Q: The target is a glutaredoxin family protein from a Gammaproteobacteria bacterium.

Target sequence: MASFWFSSLNKLILLTGKDCPLCDKAKSLFAEIDIGQLKLEELDIYSKRLYLDKYWDKIPVVLLQEKELCWPFESKDILEILDRNIKEI

Starting minibinder: GNLSHLSPRERRQAREILEARKVQAAMVLPFDKRELPELKAEIARLKAQVAAAGSPETRRELREAQAMYPYIQRLYRELTVRLARMKAQ

Backbone model:
């Protein structure tokens, strides 16, 4: 559905879960960077079975449109996907 | 795995990821364990409905639920083995 995809254009999604020290580190990385006009949304993978099955051993994961950035990553990797997304819009 | 080719920073990161995955696996196991009895109860309900009425829709729902049970059961067993291996490292 094209309309759902467009509703995600301004969202930066961080997939997280309970008791996830790596997720805490990812959140700290976002405190170091300027995400501009994007909205950071944290999603708990335990809220949906599909997310759990796909991501339980990959969180934290950053999603931006069709891009997927899985741990490990640093602030520079986040900025890179943000920079590419801005240029493509 | 073989860590001799990794930098000290890369080795620390690999250990950190391994420990985090142990925690995440331990969180997923109870979720799968609880879901199996619920799905078994649903299968029993659907079997009774098929025996009483036997509609094509109810038969399809039963087949789908029956297919899901061994899938989740396999995931639970595989994750149990994986967690045991991670703890032994």
């Amino acid at each position: 559905m094209a309309s759902f995809w467009f509703s995600s254009l301004n969202k930066l999604i961080l997939l997280t879960g309970k008791d996830c020290p790596l997720c805490d580190k990812a959140k700290s990385l976002f405190a170091e960077i300027d995400i501009g006009q994007l909205k950071l949304e944290e999603l708990d993978i335990y809220s949906k079975r599909l997310y759990l099955d796909k991501y339980w051993d990959k969180i934290p994961v950053v999603l931006l449109q069709e891009k997927e950035l899985c741990w490990p990553f640093e602030s520079k990797d986040i900025l890179e996907i943000l920079d590419r997304n801005i240029k493509e819009i | 795995g073989n860590l001799s080719h990794l930098s000290p920073r890369e080795r620390r990161q690999a250990r950190e990821i391994l420990e985090a995955r142990k925690v995440q696996a331990a969180m997923v196991l109870p979720f799968d364990k609880r879901e199996l009895p619920e799905l078994k109860a649903e299968i029993a309900r659907l079997k009774a409905q098929v025996a009483a009425a036997g509609s094509p829709e109810t038969r399809r729902e039963l087949r789908e639920a029956q297919a899901m049970y061994p899938y989740i059961q396999r995931l639970y067993r595989e994750l149990t083995v994986r967690l045991a291996r991670m703890k032994a490292q």

Every structure and binding outcome here comes from calculation, not experiment.

What do the binder edits V23I and Y71M do?

A: Val23 in helix 1 and Tyr71 in helix 2 have no assignable partners, because the model cannot place the starting design reliably. The mutant is predicted to bind worse. It too lacks a settled position, so contacts cannot explain why.

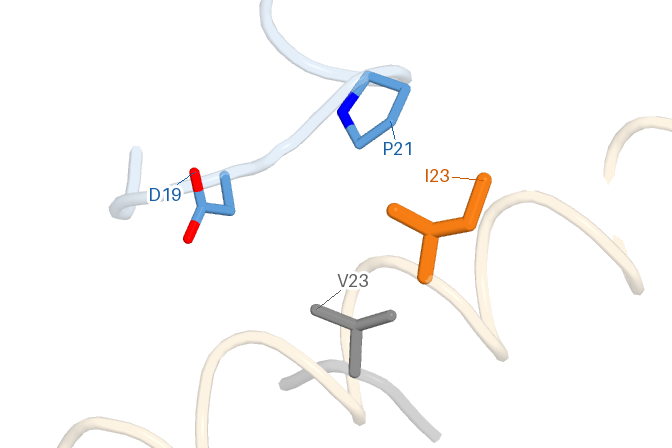
V23I near target Asp19 and Pro21, with the old side chain gray, the new one orange and target residues blue. Dashes in these pictures mark polar contacts in a single prediction; the text follows the consensus of the predictions, so the two can differ.

Q: What about E16D with Q24H?

A: Binder Glu16 and Gln24, in helix 1, likewise have no known partners. This mutant underperforms the start in silico. Its placement remains uncertain, leaving the cause open.

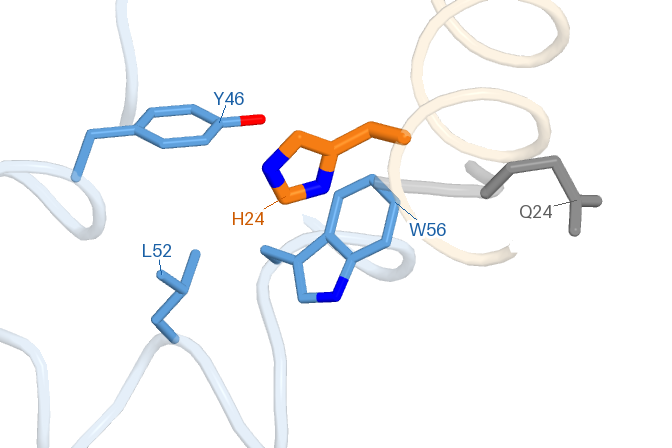
Q24H near target Tyr46, Leu52 and Trp56, with the old binder laid onto the new pose.

Q: And A25T with R82I?

A: These replace binder Ala25 in helix 1 and Arg82 in helix 2, neither with defined contacts. The calculation disfavors the pair, again without a dependable complex to interpret. The start remains the incumbent, the best design so far.

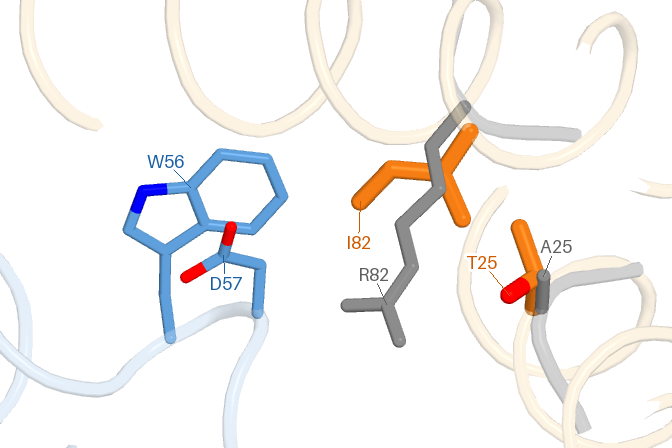
R82I and A25T near target Trp56 and Asp57, with the old binder laid onto the new pose.

Q: How do M27R and Y71H fare?

A: Binder Met27 and Tyr71, one on each helix, have no established contacts. The mutant is predicted to bind far better and becomes the incumbent. A definite complex emerges: binder Arg27 lies against target Lys18 and forms a salt bridge with Asp19, while binder His71 hydrogen-bonds to target Asp53. Engaging these separate acidic sites may fix the orientation, though neither edit can be credited alone.

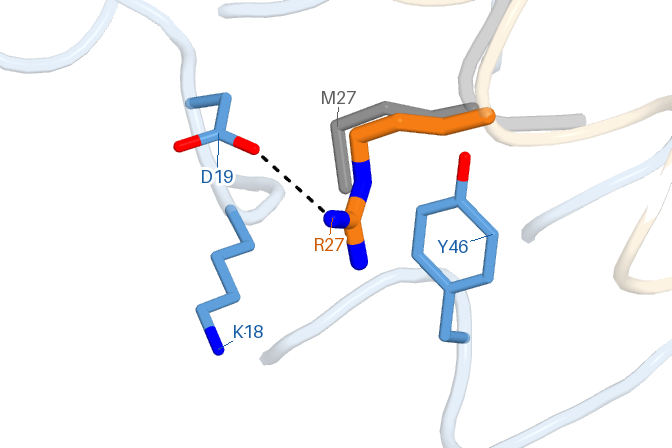
M27R beside target Lys18, Asp19 and Tyr46.

Q: What happens on adding Q24L and I72F?

A: Binder Gln24 hydrogen-bonds to target Tyr46 and the backbone of Lys18 and Asp19, and touches Ile59. Binder Ile72, in helix 2, rests against target Arg49. The edits are predicted to impair binding greatly. The model can no longer place the binder, perhaps because leucine cannot make glutamine's hydrogen bonds, although the bulkier Phe72 may contribute.

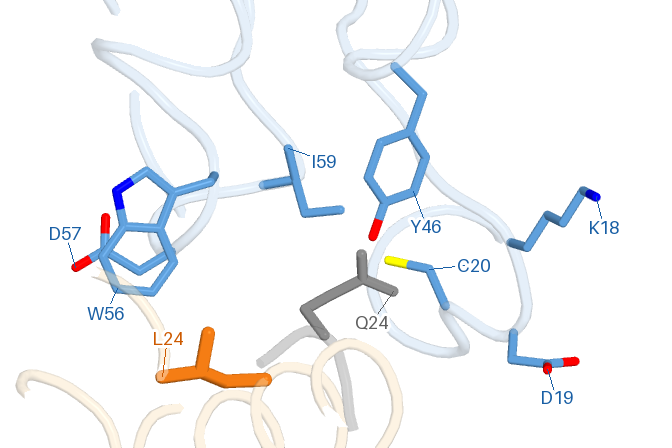
Q24L among target Lys18, Asp19, Tyr46 and Ile59.

Q: And I72F paired with E16F?

A: Binder Glu16 touches target Leu22 and forms a salt bridge with Lys25; binder Ile72 meets target Arg49. This mutant is far less likely to bind, by the model. Binder Phe16 keeps only the Leu22 contact, and Phe72 reaches target Arg49 and Leu52. The binder shifts, and its Gln24 loses its bonds to the target backbone. Lost charge pairing or added bulk could be responsible.

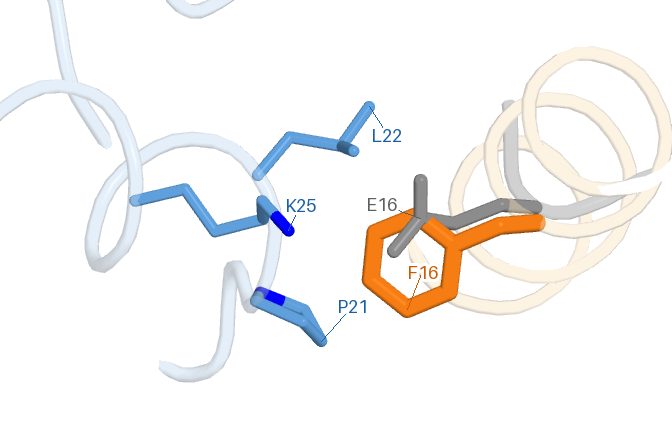
E16F beside target Pro21, Leu22 and Lys25.

Q: What does Q24N do alone?

A: It shortens the binder side chain that reaches target Lys18, Asp19, Tyr46 and Ile59. The calculation strongly disfavors it. No reliable complex remains even though the amide is retained, suggesting that glutamine's reach matters.

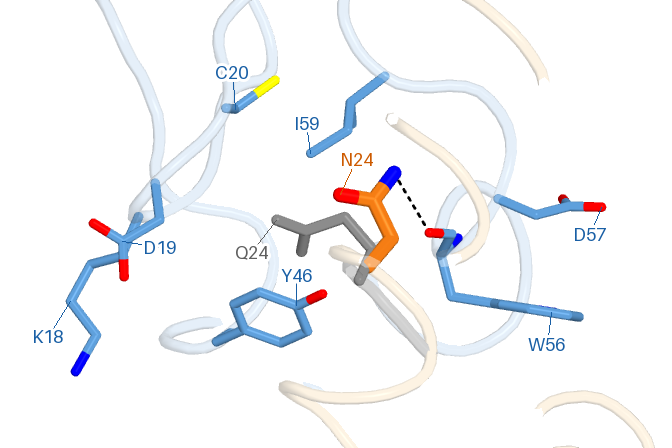
Q24N among target Lys18, Asp19, Tyr46 and Ile59.

Q: What about P37V with L79R?

A: Binder Pro37, in helix 1, has no lasting target contact, while Leu79, in helix 2, leans on target Trp56. The mutant outperforms the incumbent in silico, and both edits carry forward. Binder Arg79 keeps the Trp56 contact, forms a salt bridge with target Asp53 and bonds to the Leu52 and Asp53 backbone, but approaches the like-charged Arg49. Binder Val28 gains a backbone hydrogen bond to target Tyr46, while binder Arg21 loses target Lys58 and Ile59. Val37 makes no steady contact, but removing proline could stabilize the helix, so either edit might explain the gain.

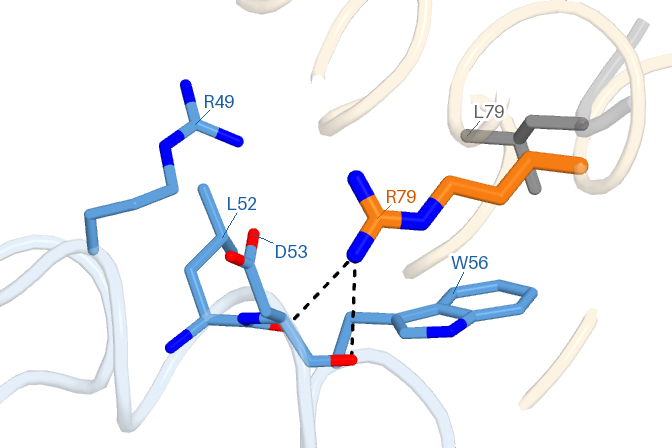
L79R beside target Arg49, Leu52, Asp53 and Trp56.

Q: How do D32G and R79V compare with that?

A: Binder Asp32, in helix 1, pairs with target Arg49, and binder Arg79 engages target Leu52, Asp53 and Trp56. The mutant is predicted to bind worse. Gly32 loses contact, Val79 retains only Trp56, and binder His71 releases target Asp53. Lost polar contacts may be the cause, or the poorer helix formation typical of glycine and valine.

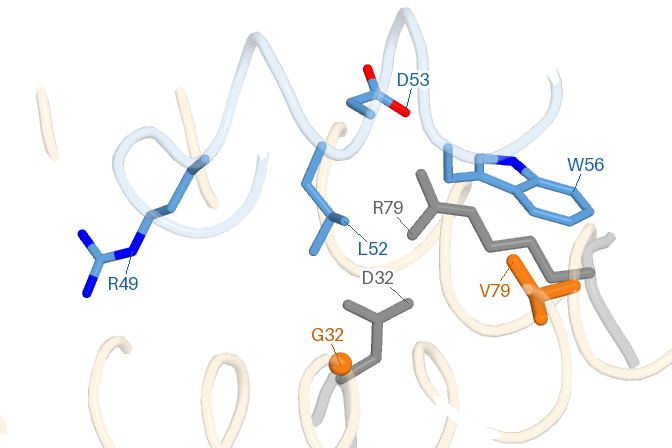
R79V and D32G near target Arg49, Leu52, Asp53 and Trp56.

Q: And I17W with R27I?

A: Binder Ile17, in helix 1, nestles against target Trp71 and Pro72. Binder Arg27 pairs with target Asp19, close to the positive Lys18. The mutant underperforms severely in silico, and its placement becomes uncertain. Tryptophan may be too large, and isoleucine cannot hydrogen-bond to Asp19, but their effects cannot be separated.

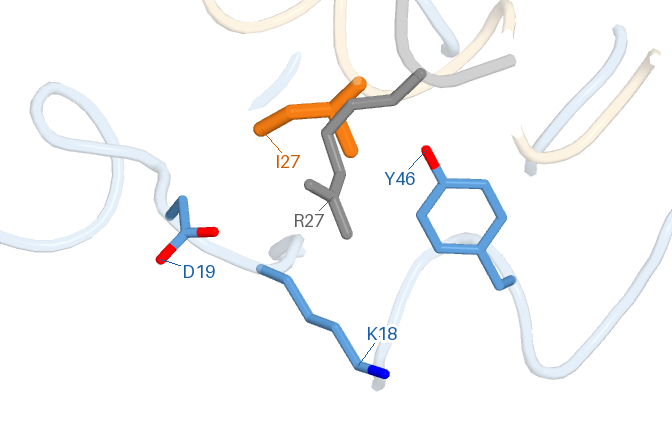
R27I beside target Lys18, Asp19 and Tyr46.

Q: What does A25G do?

A: It removes the methyl group that binder Ala25 sets against target Trp56. This is predicted to impair binding greatly. The model finds no settled arrangement, plausibly because glycine both gives up that contact and loosens the helix.

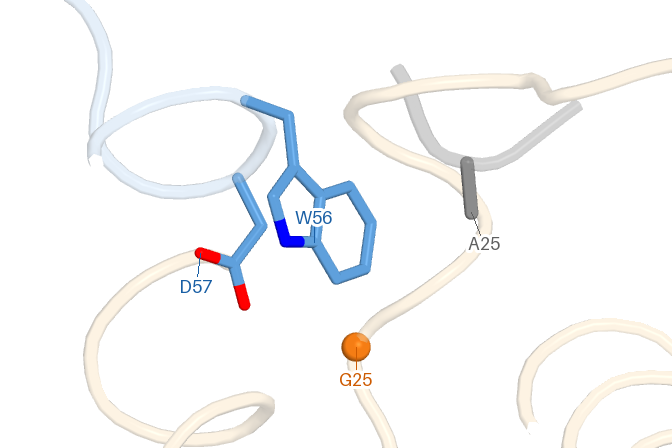
A25G near target Trp56 and Asp57, with the mutant laid onto the earlier pose.

Q: What about R27N with D32N?

A: Binder Arg27 and Asp32 form salt bridges with target Asp19 and Arg49, respectively. Predicted binding is about the same, so the incumbent stays. Asn27 hydrogen-bonds to Asp19 and touches target Lys18, while Asn32 only grazes Arg49. Neutral polar side chains apparently suffice here, at least in combination.

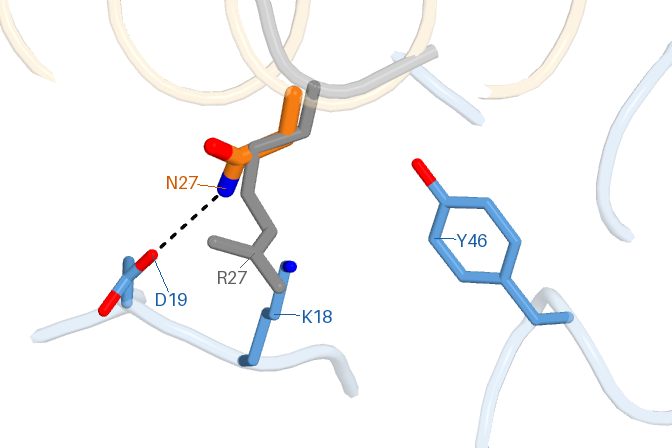
R27N beside target Lys18, Asp19 and Tyr46.

Q: And N2P?

A: Binder Asn2 lies in a loop with no persistent target contact. The calculation is essentially indifferent, and the edit is not kept. Proline makes no steady contact either, which probably explains the result.

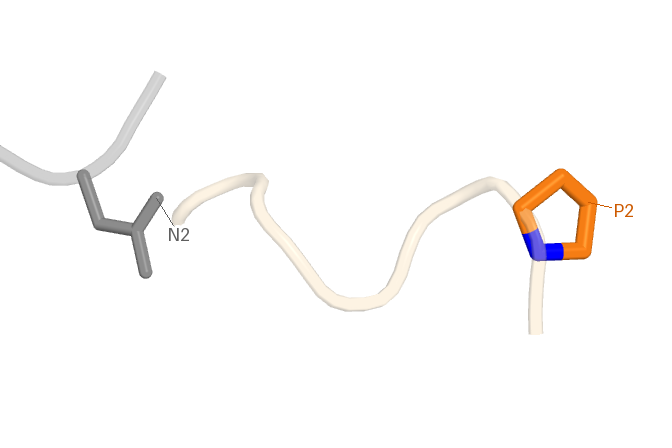
N2P, with the old binder laid onto the new pose and no target residue close enough to draw.

Q: How do A20P and R79N fare?

A: Binder Ala20, in helix 1, touches target Leu22; binder Arg79 engages target Leu52, Asp53 and Trp56. By the model, this mutant is much less likely to bind. Pro20 still meets Leu22, but Asn79 keeps only Trp56. Binder Gln13, Glu16 and Ile17 lose target Pro72, Lys25 and Trp71, respectively, suggesting that proline distorts this stretch of helix, though its effect is not isolated.

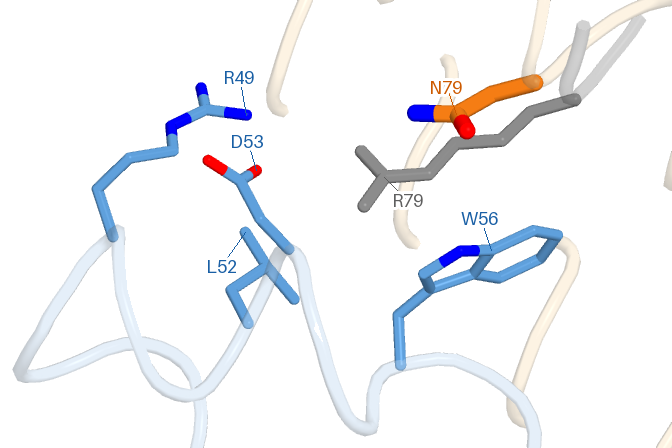
R79N beside target Arg49, Leu52, Asp53 and Trp56.

Q: What about R27Y with F31V?

A: Binder Arg27 contacts target Lys18 and Asp19, while binder Phe31, in helix 1, covers target Tyr46 and Leu52. The calculation disfavors the mutant. Tyr27 hydrogen-bonds to Asp19 and touches Lys18 and Tyr46, but Val31 merely brushes target Arg49 and Leu52. Since a neutral residue can be tolerated at binder position 27, lost aromatic packing seems the likelier cause.

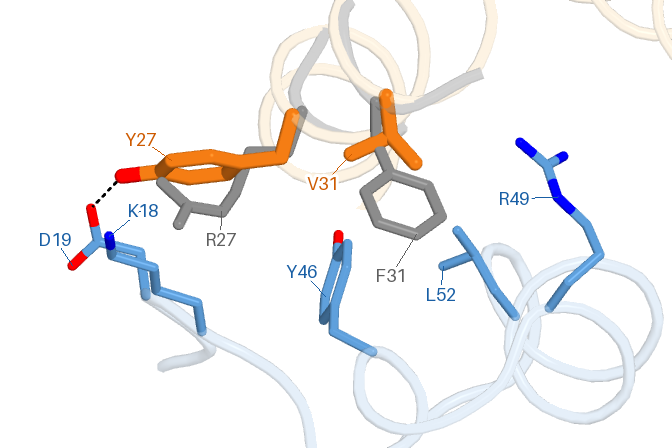
R27Y and F31V near target Lys18, Asp19, Tyr46, Arg49 and Leu52.

Q: What does R79L do?

A: It restores leucine where binder Arg79 engages target Leu52, Asp53 and Trp56, near Arg49. The mutant is predicted to bind better and becomes the incumbent. Leu79 touches only Trp56, and binder Val28 loses its hydrogen bond to target Tyr46, but binder Arg21 regains target Lys58 and Ile59. That recovery, or relief of repulsion from Arg49, may outweigh the lost bonds. This design differs from the earlier M27R and Y71H incumbent only by P37V, so that edit evidently helps without a steady target contact.

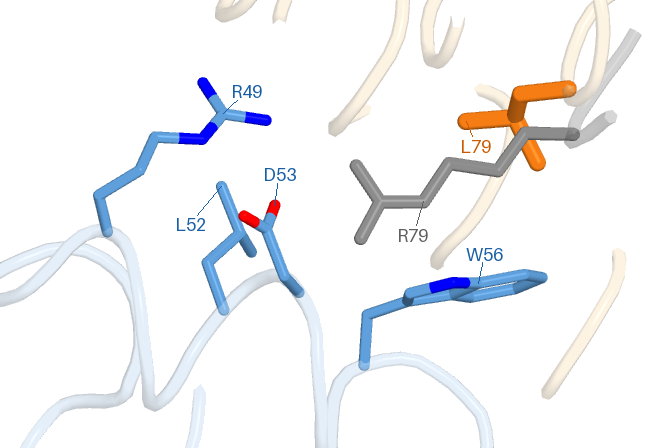
R79L beside target Arg49, Leu52, Asp53 and Trp56.

Q: And A25R with R27Q?

A: Binder Ala25 sits against target Trp56, and binder Arg27 pairs with target Asp19. In silico, the mutant underperforms by a wide margin. Arg25 still touches Trp56, while Gln27 trades Asp19 for the backbone of target Lys18. Binder Gln24 loses its hydrogen bond to target Tyr46, and binder Val28 swaps packing there for a backbone bond. A bulky residue at position 25 may displace the helix, although either edit could contribute.

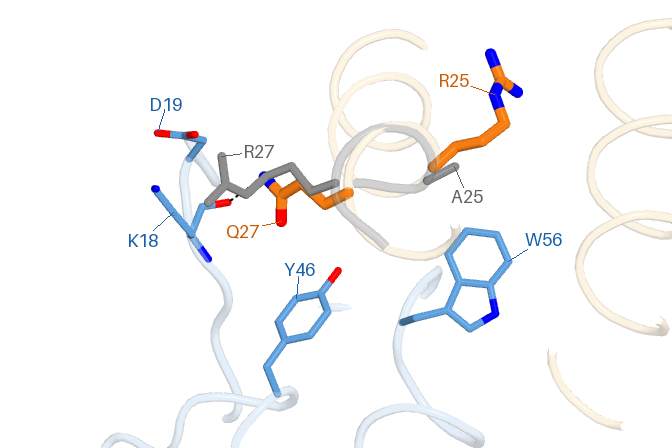
R27Q and A25R near target Lys18, Asp19, Tyr46 and Trp56.

Q: What about Q24D?

A: In this incumbent, binder Gln24 hydrogen-bonds to target Tyr46 and touches Ile59. The mutant is predicted to bind far worse. Asp24 loses both contacts and only skims target Asp19. Like asparagine, it is probably too short, and its charge may also repel Asp19.

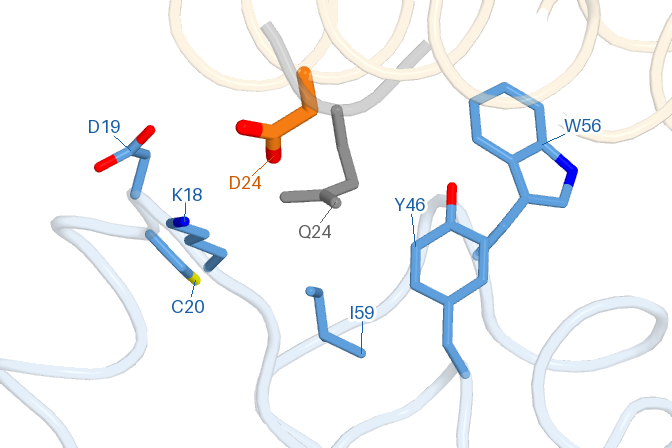
Q24D among target Asp19, Tyr46, Trp56 and Ile59.

Q: And D32V?

A: Binder Asp32 forms a salt bridge with target Arg49. The edit is strongly disfavored by the calculation. Val32 settles against target Leu52, binder Val28 loses that contact, and binder Gln24 leaves target Tyr46 and Ile59 for the Trp56 backbone. Because asparagine is tolerated here alongside R27N, rearrangement around a hydrophobic side chain seems a better explanation than lost charge alone.

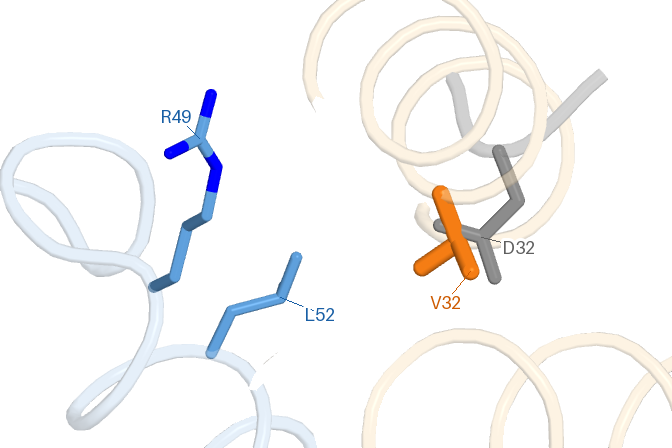
D32V beside target Arg49 and Leu52.

Q: Which design comes out best overall?

A: The one carrying M27R, P37V and Y71H. It is predicted to bind far better than the start, with a confidently modelled interface.

Final sequence: GNLSHLSPRERRQAREILEARKVQAARVLPFDKRELVELKAEIARLKAQVAAAGSPETRRELREAQAMYPHIQRLYRELTVRLARMKAQ

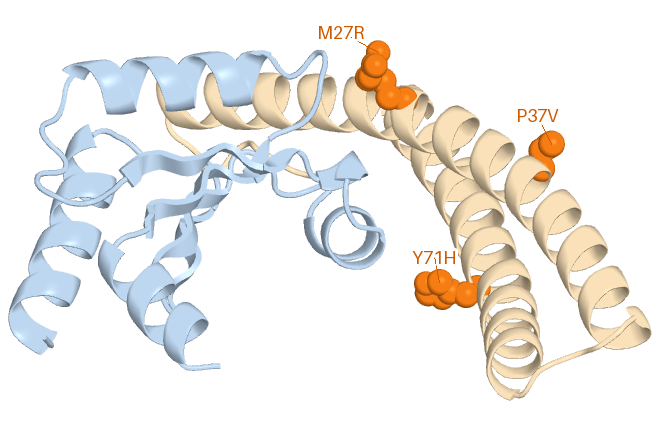
The final complex, with the target pale blue, the binder pale orange and side chains that differ from the start as orange spheres.

Q: What does this target want from a binder?

A: The predictions favor a helix 1 with glutamine at position 24, long and polar enough to hydrogen-bond to target Tyr46, and alanine at 25 against target Trp56. Hydrophobic contacts surround these: binder Val28 and Phe31 meet target Tyr46 and Leu52, binder Ile17 meets target Trp71 and Pro72, and binder Ala20 meets target Leu22. On helix 2, leucine is preferred to arginine at 79, against target Trp56.

The target's charges are met by polar partners. Binder Glu16 pairs with target Lys25, and in the same binder-to-target order come Arg27 with Asp19, Asp32 and Glu35 with Arg49, His71 with Asp53, and Arg82 with Asp57. Binder Arg21 holds the target backbone from Asp57 to Ile59. Asparagines at binder positions 27 and 32 are tolerated together, and valine is favored over proline at 37.

The calculations argue most directly against shortening binder Gln24, glycine at 25 and valine at 32. Less certainly, since those edits come in pairs, they discourage large aromatics at 16, 17 and 72, proline at 20, arginine at 25 and a smaller side chain at 31.